The target was the molecular chaperone DnaJ from Puniceicoccales.

Target sequence: MKKSQIFQTKVDEQPDNSLFRFSLGQALHEEGAASESIPHLQHCADSREDWMLPRILLGKALLQAGRPSEAKPILEKALNLAVEQHHDDPAGELRALIADL

Starting minibinder sequence: MSEEKRERILELLEELREVARRMAASRGYGRHEQNVRLIAERIRREIERDEPGEADAKLSDLLLTLEGFMDQRTGFSEALFYFIEAMEEVLRQ

Structure prediction before any mutation:
């Protein structure tokens, strides 16, 4: 029983529940299948302009899928949110990640 | 749901919102604080709707999601576990 299988069932039942989509995307990242998380994390990012975490995971998934030009603006938005919301460690991680693009 | 059950859930929600405030104040270790706040908002909406038989199932699904946000590297996981356990006890009533 994988965590992603559990949350996939919840997403199938409630496809517009962005919290279930986030949990599915996070589980896919943890399971080494981050590229599969992209549509779910995109849904999360689209659902709220101020939501930092799905943007971080989405950007990382795009990098792993070989799509750095798509990842960069998403990671830059996540960095702005991290700074605005006072998440110092994520901001530092994002700065380092963006610098390598 | 009964009025007593709703009142207990509201008390637990205030505790959860306080956890989220402490996470937000941590600056480097509370990256999930927004997710916890979103869960609390969703739980409040479900108990305000009070539709027969549906609230408990939706609340259980939200508790499962909250469990997935726990960060074992911070001190907030214990407070979140307490909330989940207390809510599960209320939902068994």
């Amino acid at each position: 029983m994988k965590k992603s299988q559990i949350f996939q069932t919840k997403v199938d039942e409630q496809p517009d529940n962005s919290l279930f989509r986030f949990s599915l995307g996070q589980a896919l990242h943890e399971e080494g299948a981050a590229s599969e998380s992209i549509p779910h994390l995109q849904h999360c990012a689209d659902s709220r302009e101020d939501w930092m975490l799905p943007r971080i995971l989405l950007g990382k998934a795009l990098l792993q899928a070989g799509r750095p030009s798509e990842a960069k603006p998403i990671l830059e938005k996540a960095l702005n949110l991290a700074v605005e919301q006072h998440h110092d460690d994520p901001a530092g991680e994002l700065r380092a990640l963006i610098a390598d693009l | 749901m009964s009025e007593e059950k709703r009142e207990r859930i509201l008390e637990l929600l205030e505790e959860l919102r306080e956890v989220a405030r402490r996470m937000a104040a941590s600056r480097g270790y509370g990256r999930h604080e927004q997710n916890v706040r979103l869960i609390a908002e969703r739980i409040r909406r479900e108990i305000e709707r009070d539709e027969p038989g549906e609230a408990d199932a939706k609340l259980s699904d939200l508790l499962l999601t909250l469990e997935g946000f726990m960060d074992q590297r911070t001190g907030f996981s214990e407070a979140l576990f307490y909330f989940i356990e207390a809510m599960e006890e209320v939902l068994r009533q």

All structures, and every gain, loss or lack of change in binding, were computed rather than measured.

## Mutant 1: G28R and E33L

In the starting binder, the first template, loop residue G28 grazed target D89, and E33 in helix 2 grazed target H87. Swapping in G28R and E33L reduced predicted binding. R28 still only brushed D89, L33 made no lasting contact, and binder F69 left target F22. The added positive charge apparently found no salt bridge.

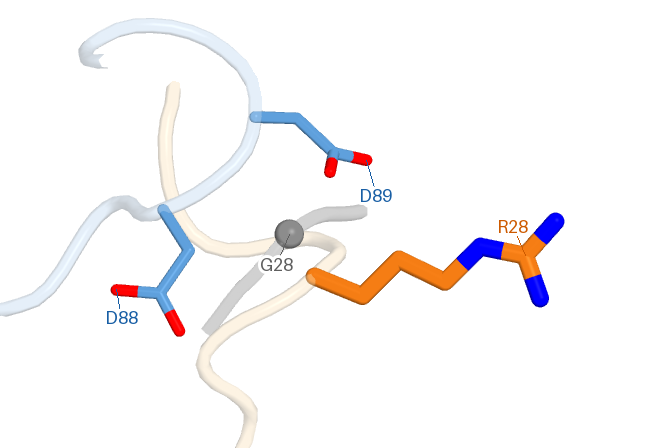
G28R is shown near target D88 and D89, with the old side chain gray, the new one orange and target residues blue. Throughout, dashed lines are the polar contacts of just the one model drawn; the text goes by what most predictions agree on, which may be fewer bonds.

## Mutant 2: G30H and T65W

G30H replaced a loop glycine that skimmed target H87, and T65W a helix 3 threonine resting on target L19. Predicted binding was greatly reduced, and no reliable bound arrangement emerged. Tryptophan may have been too bulky, or the loop may have needed glycine's flexibility.

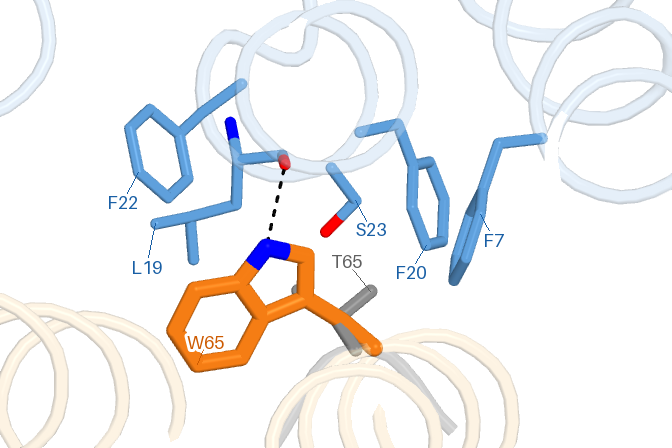
T65W is shown with target F7, L19, F20, F22 and S23.

## Mutant 3: E33G and D61E

E33G removed the side chain near target H87, while D61E lengthened a helix 3 aspartate that lay against target F20, paired with target K10 and sat near the like-charged target E13. The pair sharply reduced predicted binding. The binder could not be placed with confidence. Glycine may have destabilized helix 2, or the longer acid may have fitted poorly.

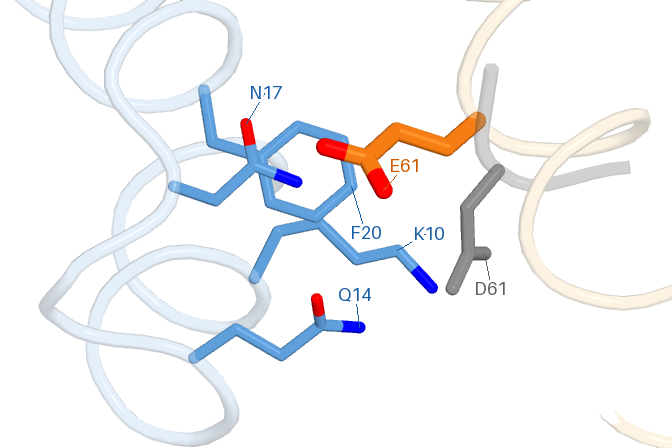
D61E is overlaid on the template's pose, beside target K10, Q14, N17 and F20.

## Mutant 4: R27E and R31K

R27E and R31K changed two loop arginines. R27 had hydrogen-bonded to target H86 and held target D88 through backbone and charge; R31 had lain on target L53 and P90 and formed a salt bridge with target E93. Predicted binding was reduced. E27 faced the like charge of D88, K31 retained only P90, and binder H32 lost L53. Both repulsion and lost salt bridges plausibly contributed.

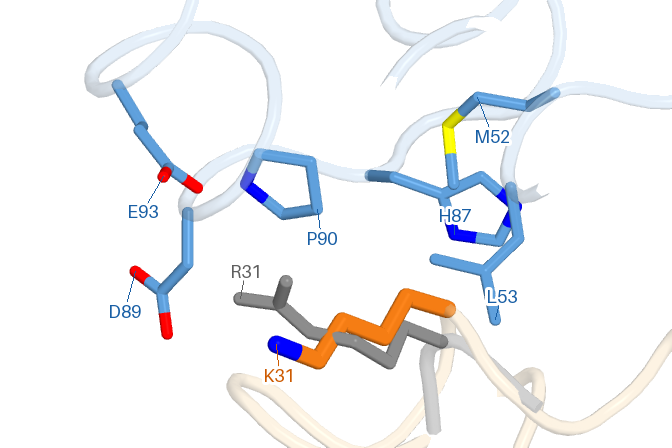
R31K is shown with target residues including L53, P90 and E93.

## Mutant 5: R31P

R31P alone replaced the arginine that spanned target L53, P90 and E93. A large reduction in predicted binding followed. Proline nestled against target M52, L53 and P90 but could not pair with E93, and binder R27 lost its hydrogen bonds to target H86 and D88. New contacts from binder D61 to target Q14 and binder L64 to target K10 did not compensate. The loop probably needed arginine's charge and reach, or a less constrained backbone.

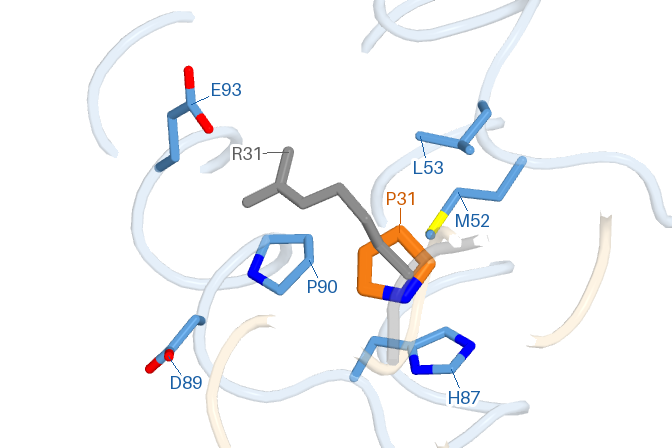
R31P is shown with target residues including M52, L53, P90 and E93.

## Mutant 6: Q34E and N35H

Q34E and N35H altered helix 2 neighbors that both leaned on target W51. Q34 had hydrogen-bonded to target D50, including its backbone, and N35 to W51. This mutant showed reduced predicted binding. E34 bonded instead to the backbone of target M52 and L53, and H35 moved onto target F22. The binder loop shifted toward target D89, and binder E41 paired with target R48. The original hydrogen-bond network appeared to fit better.

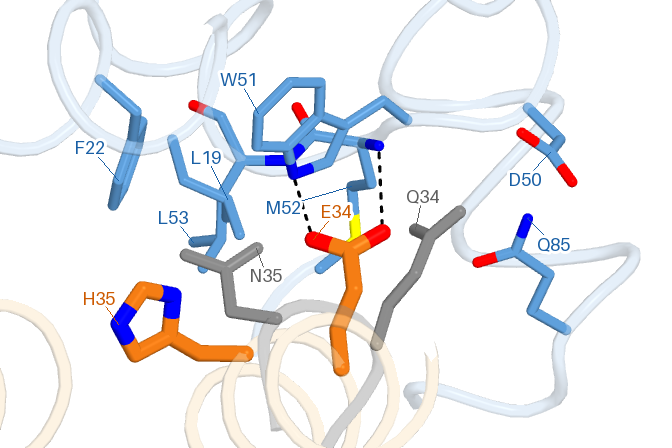
Q34E and N35H are shown with target residues including F22, D50, W51, M52 and L53.

## Mutant 7: R42E and T65A

R42E reversed a helix 2 charge in glancing contact with target N17, S18 and L19, and T65A trimmed the threonine on L19. Predicted binding improved, and this mutant became the template. E42 settled against L19 and A65 against target F20, although binder R27 let go of target H86. A small nonpolar residue at 65 may have suited this hydrophobic patch, but neither swap was tested alone.

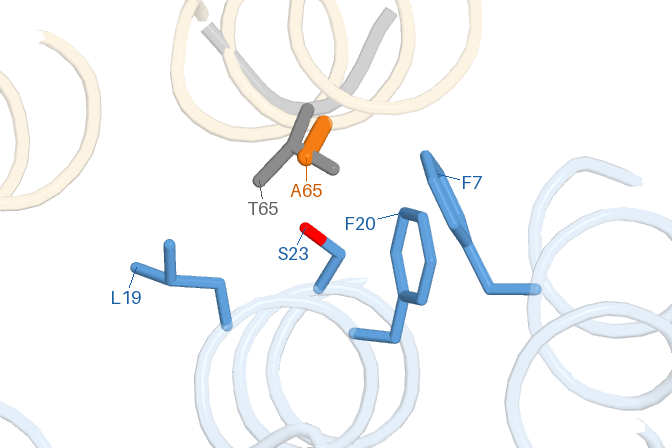
T65A is shown with target F7, L19, F20 and S23.

## Mutant 8: L64K and F69M

L64K and F69M replaced helix 3 residues that covered target F7 and target L19 and F22, respectively. Together they strongly reduced predicted binding. K64 only skimmed target F7 and F20, and M69 hardly reached target Q26. Binder Q34 and G68 each lost a hydrogen bond, and binder L38 slipped off L19. Loss of hydrophobic packing was the likely cause.

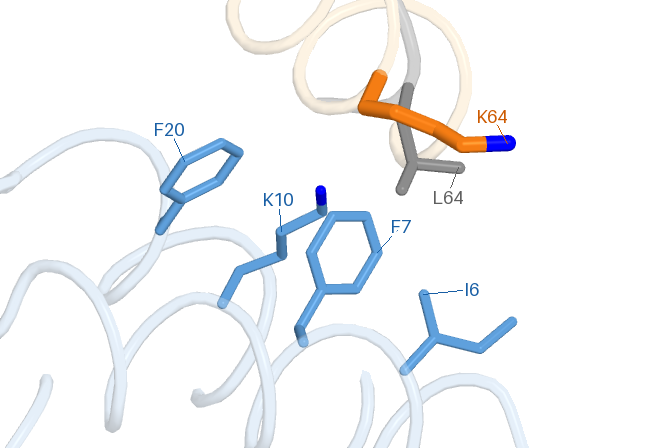
L64K is shown with target I6, F7, K10 and F20.

## Mutant 9: R31P and G68D

R31P again removed the partner of target E93, now alongside G68D in helix 3, where the glycine backbone had hydrogen-bonded to target K3 and Q26. Predicted binding was much reduced. P31 touched target M52, L53, H87 and P90. D68 paired with K3, met target F7 and bonded to target S23, while binder E41 paired with target R48. Given mutant 5, proline could have accounted for the loss.

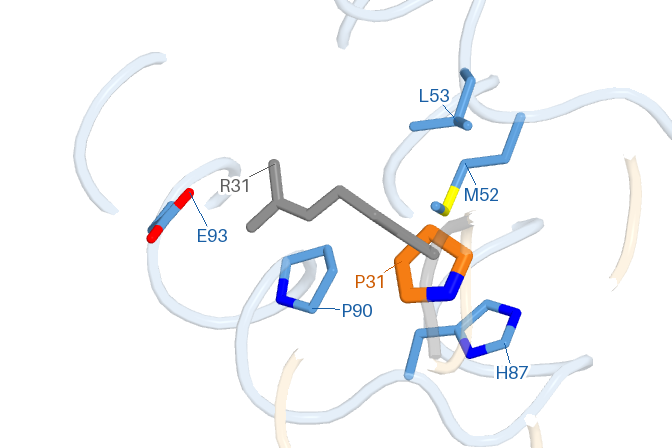
R31P is shown with target M52, L53, H87, P90 and E93.

## Mutant 10: F83L

F83L shrank a helix 4 residue with no persistent target contact. The swap left predicted binding essentially unchanged and was not kept. Leucine also stayed clear of the target, which probably explained the tolerance.

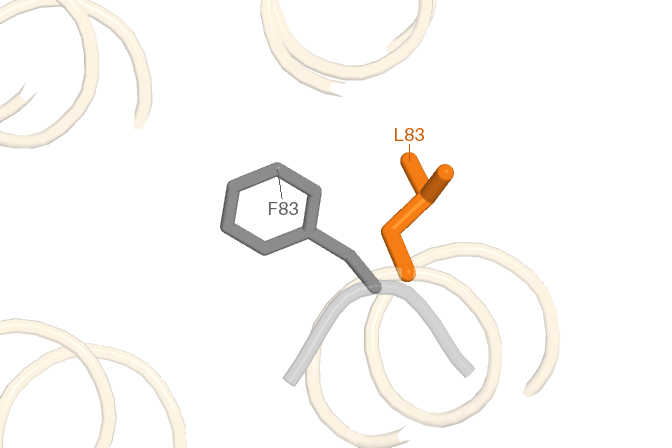
F83L is shown with no target residue close enough to draw.

## Mutant 11: E7R

E7R reversed a charge in binder helix 1, at a position that did not engage the target. Predicted binding stayed about the same, and the template was retained. Arginine found no partner either, suggesting that charge here mattered little.

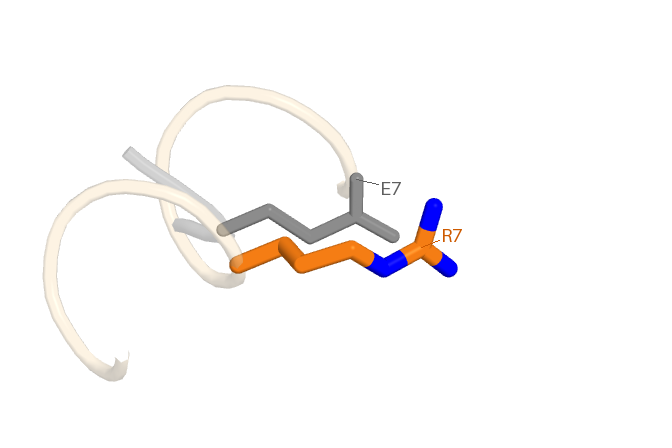
E7R is shown without target residues, none being nearby.

## Mutant 12: L38A

L38A shortened the helix 2 leucine seated among target L19, R48 and W51. This single swap greatly reduced predicted binding, leaving no dependable model of the complex. Alanine was presumably too small to fill the space, implicating the leucine as a hydrophobic anchor.

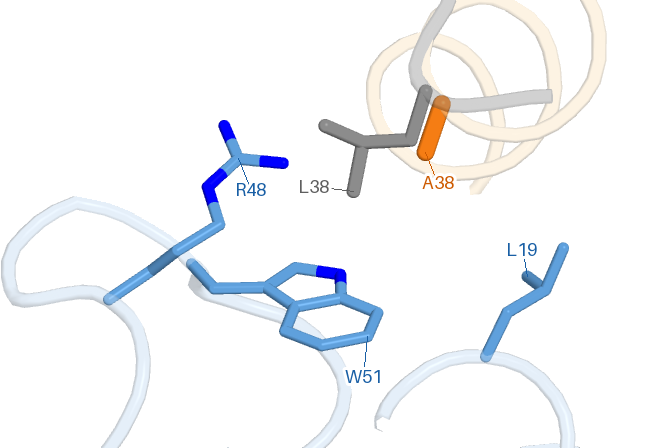
L38A is shown with target L19, R48 and W51.

## Mutant 13: E33M and Q34M

E33M and Q34M replaced the glutamate beside target H87 and the glutamine that engaged target D50 and W51. Predicted binding was severely reduced, and the binder's placement became uncertain. Methionine could not reproduce glutamine's hydrogen bonds, a plausible cause, though E33M may have contributed.

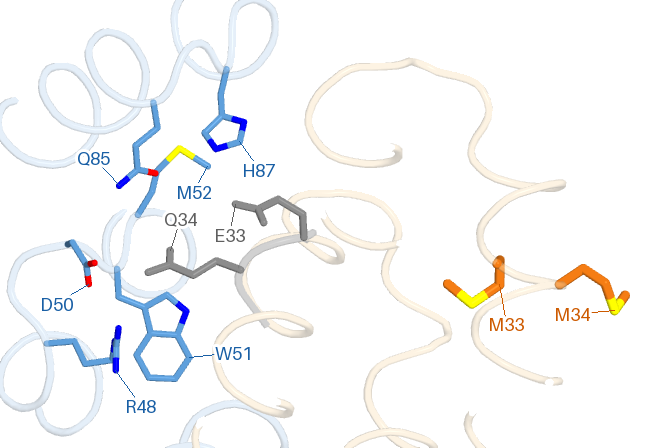
Q34M and E33M are overlaid on the template's pose, near target residues including D50, W51 and H87.

## Mutant 14: Q34H and E41T

Q34H changed the same partner of target D50, and E41T a helix 2 residue without stable target contacts. The result was a steep reduction in predicted binding. H34 lay against target D50 and W51 without hydrogen bonds, and T41 remained unengaged. Binder R31 left target P90 and approached the like-charged target K60, while binder E42 lost target L19. Packing alone seemed a poor substitute for glutamine's bonds.

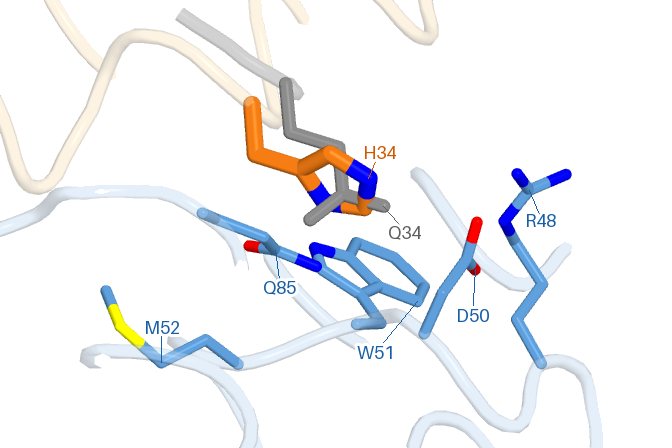
Q34H is shown with target R48, D50, W51, M52 and Q85.

## Mutant 15: E33M and L64F

E33M, next to target H87, was combined with L64F, which enlarged the leucine on target F7. Predicted binding was reduced by a wide margin, with no trustworthy pose to explain why. The ring may have crowded F7, but every mutant lacking binder E33 had also fared poorly.

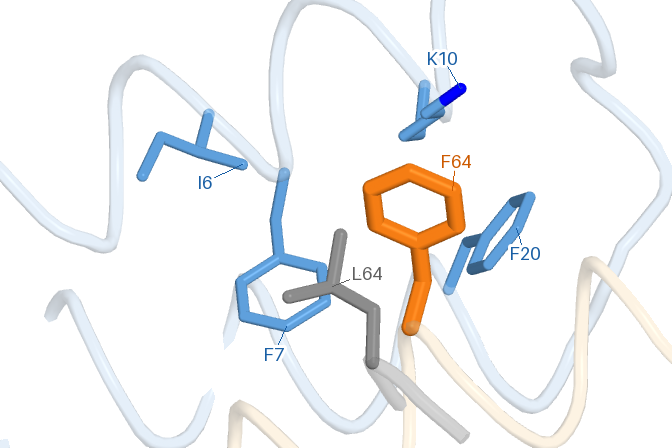
L64F is shown with target I6, F7, K10 and F20.

## Mutant 16: D61G

D61G removed the aspartate that touched target F20 and formed a salt bridge with target K10, close to target E13. The swap improved predicted binding and was kept. G61 made only faint contact with target F7, K10 and F20, while binder K58 gained packing and a hydrogen bond with target Q14. That gain, with relief of crowding or of repulsion from E13, may have outweighed the lost salt bridge.

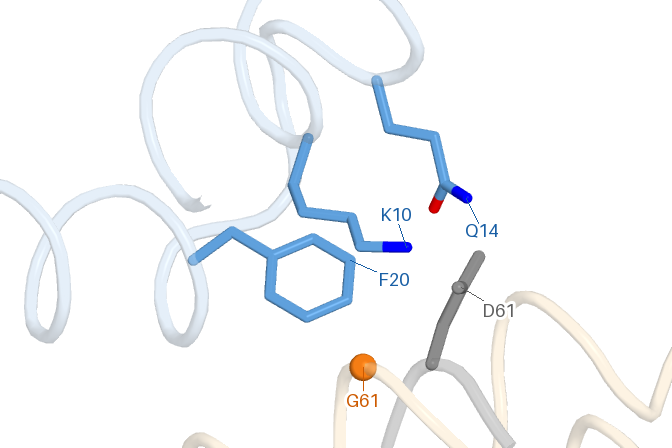
D61G is shown with target K10, Q14 and F20.

## Final design and target preferences

The best design, mutant 16, carried R42E, T65A and D61G. Its predicted binding was greatly improved over the start, and its interface was modelled with confidence.

Final sequence: MSEEKRERILELLEELREVARRMAASRGYGRHEQNVRLIAEEIRREIERDEPGEADAKLSGLLLALEGFMDQRTGFSEALFYFIEAMEEVLRQ

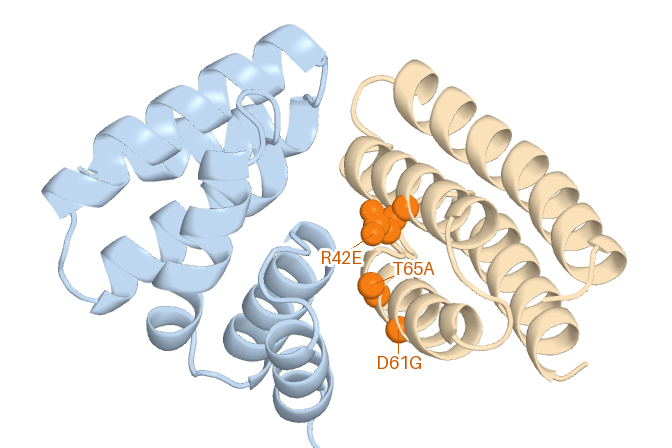
The final complex is shown with the target pale blue, the binder pale orange and side chains differing from the start as orange spheres.

The predictions favored a hydrophobic center: binder L38 against target L19, R48 and W51, binder I39 and F69 on target L19, and binder L62 and L64 on target F20 and F7, respectively. Beside it, they favored amides at binder 34 and 35 to hydrogen-bond with target D50 and W51, and arginine at binder 31 to reach target E93. Along helix 3, small residues fared best at 61 and 65, with binder A65 finally resting on target F7, and binder K58 and the G68 backbone bonding to target Q14 and Q26. Binder E42, on target L19, shared its credit with A65.

The clearest changes to avoid were proline at binder 31 and truncation of L38. Replacing binder E33, Q34, L64 or F69, or enlarging positions 61 or 65, was also disfavored, although that evidence came only from paired swaps.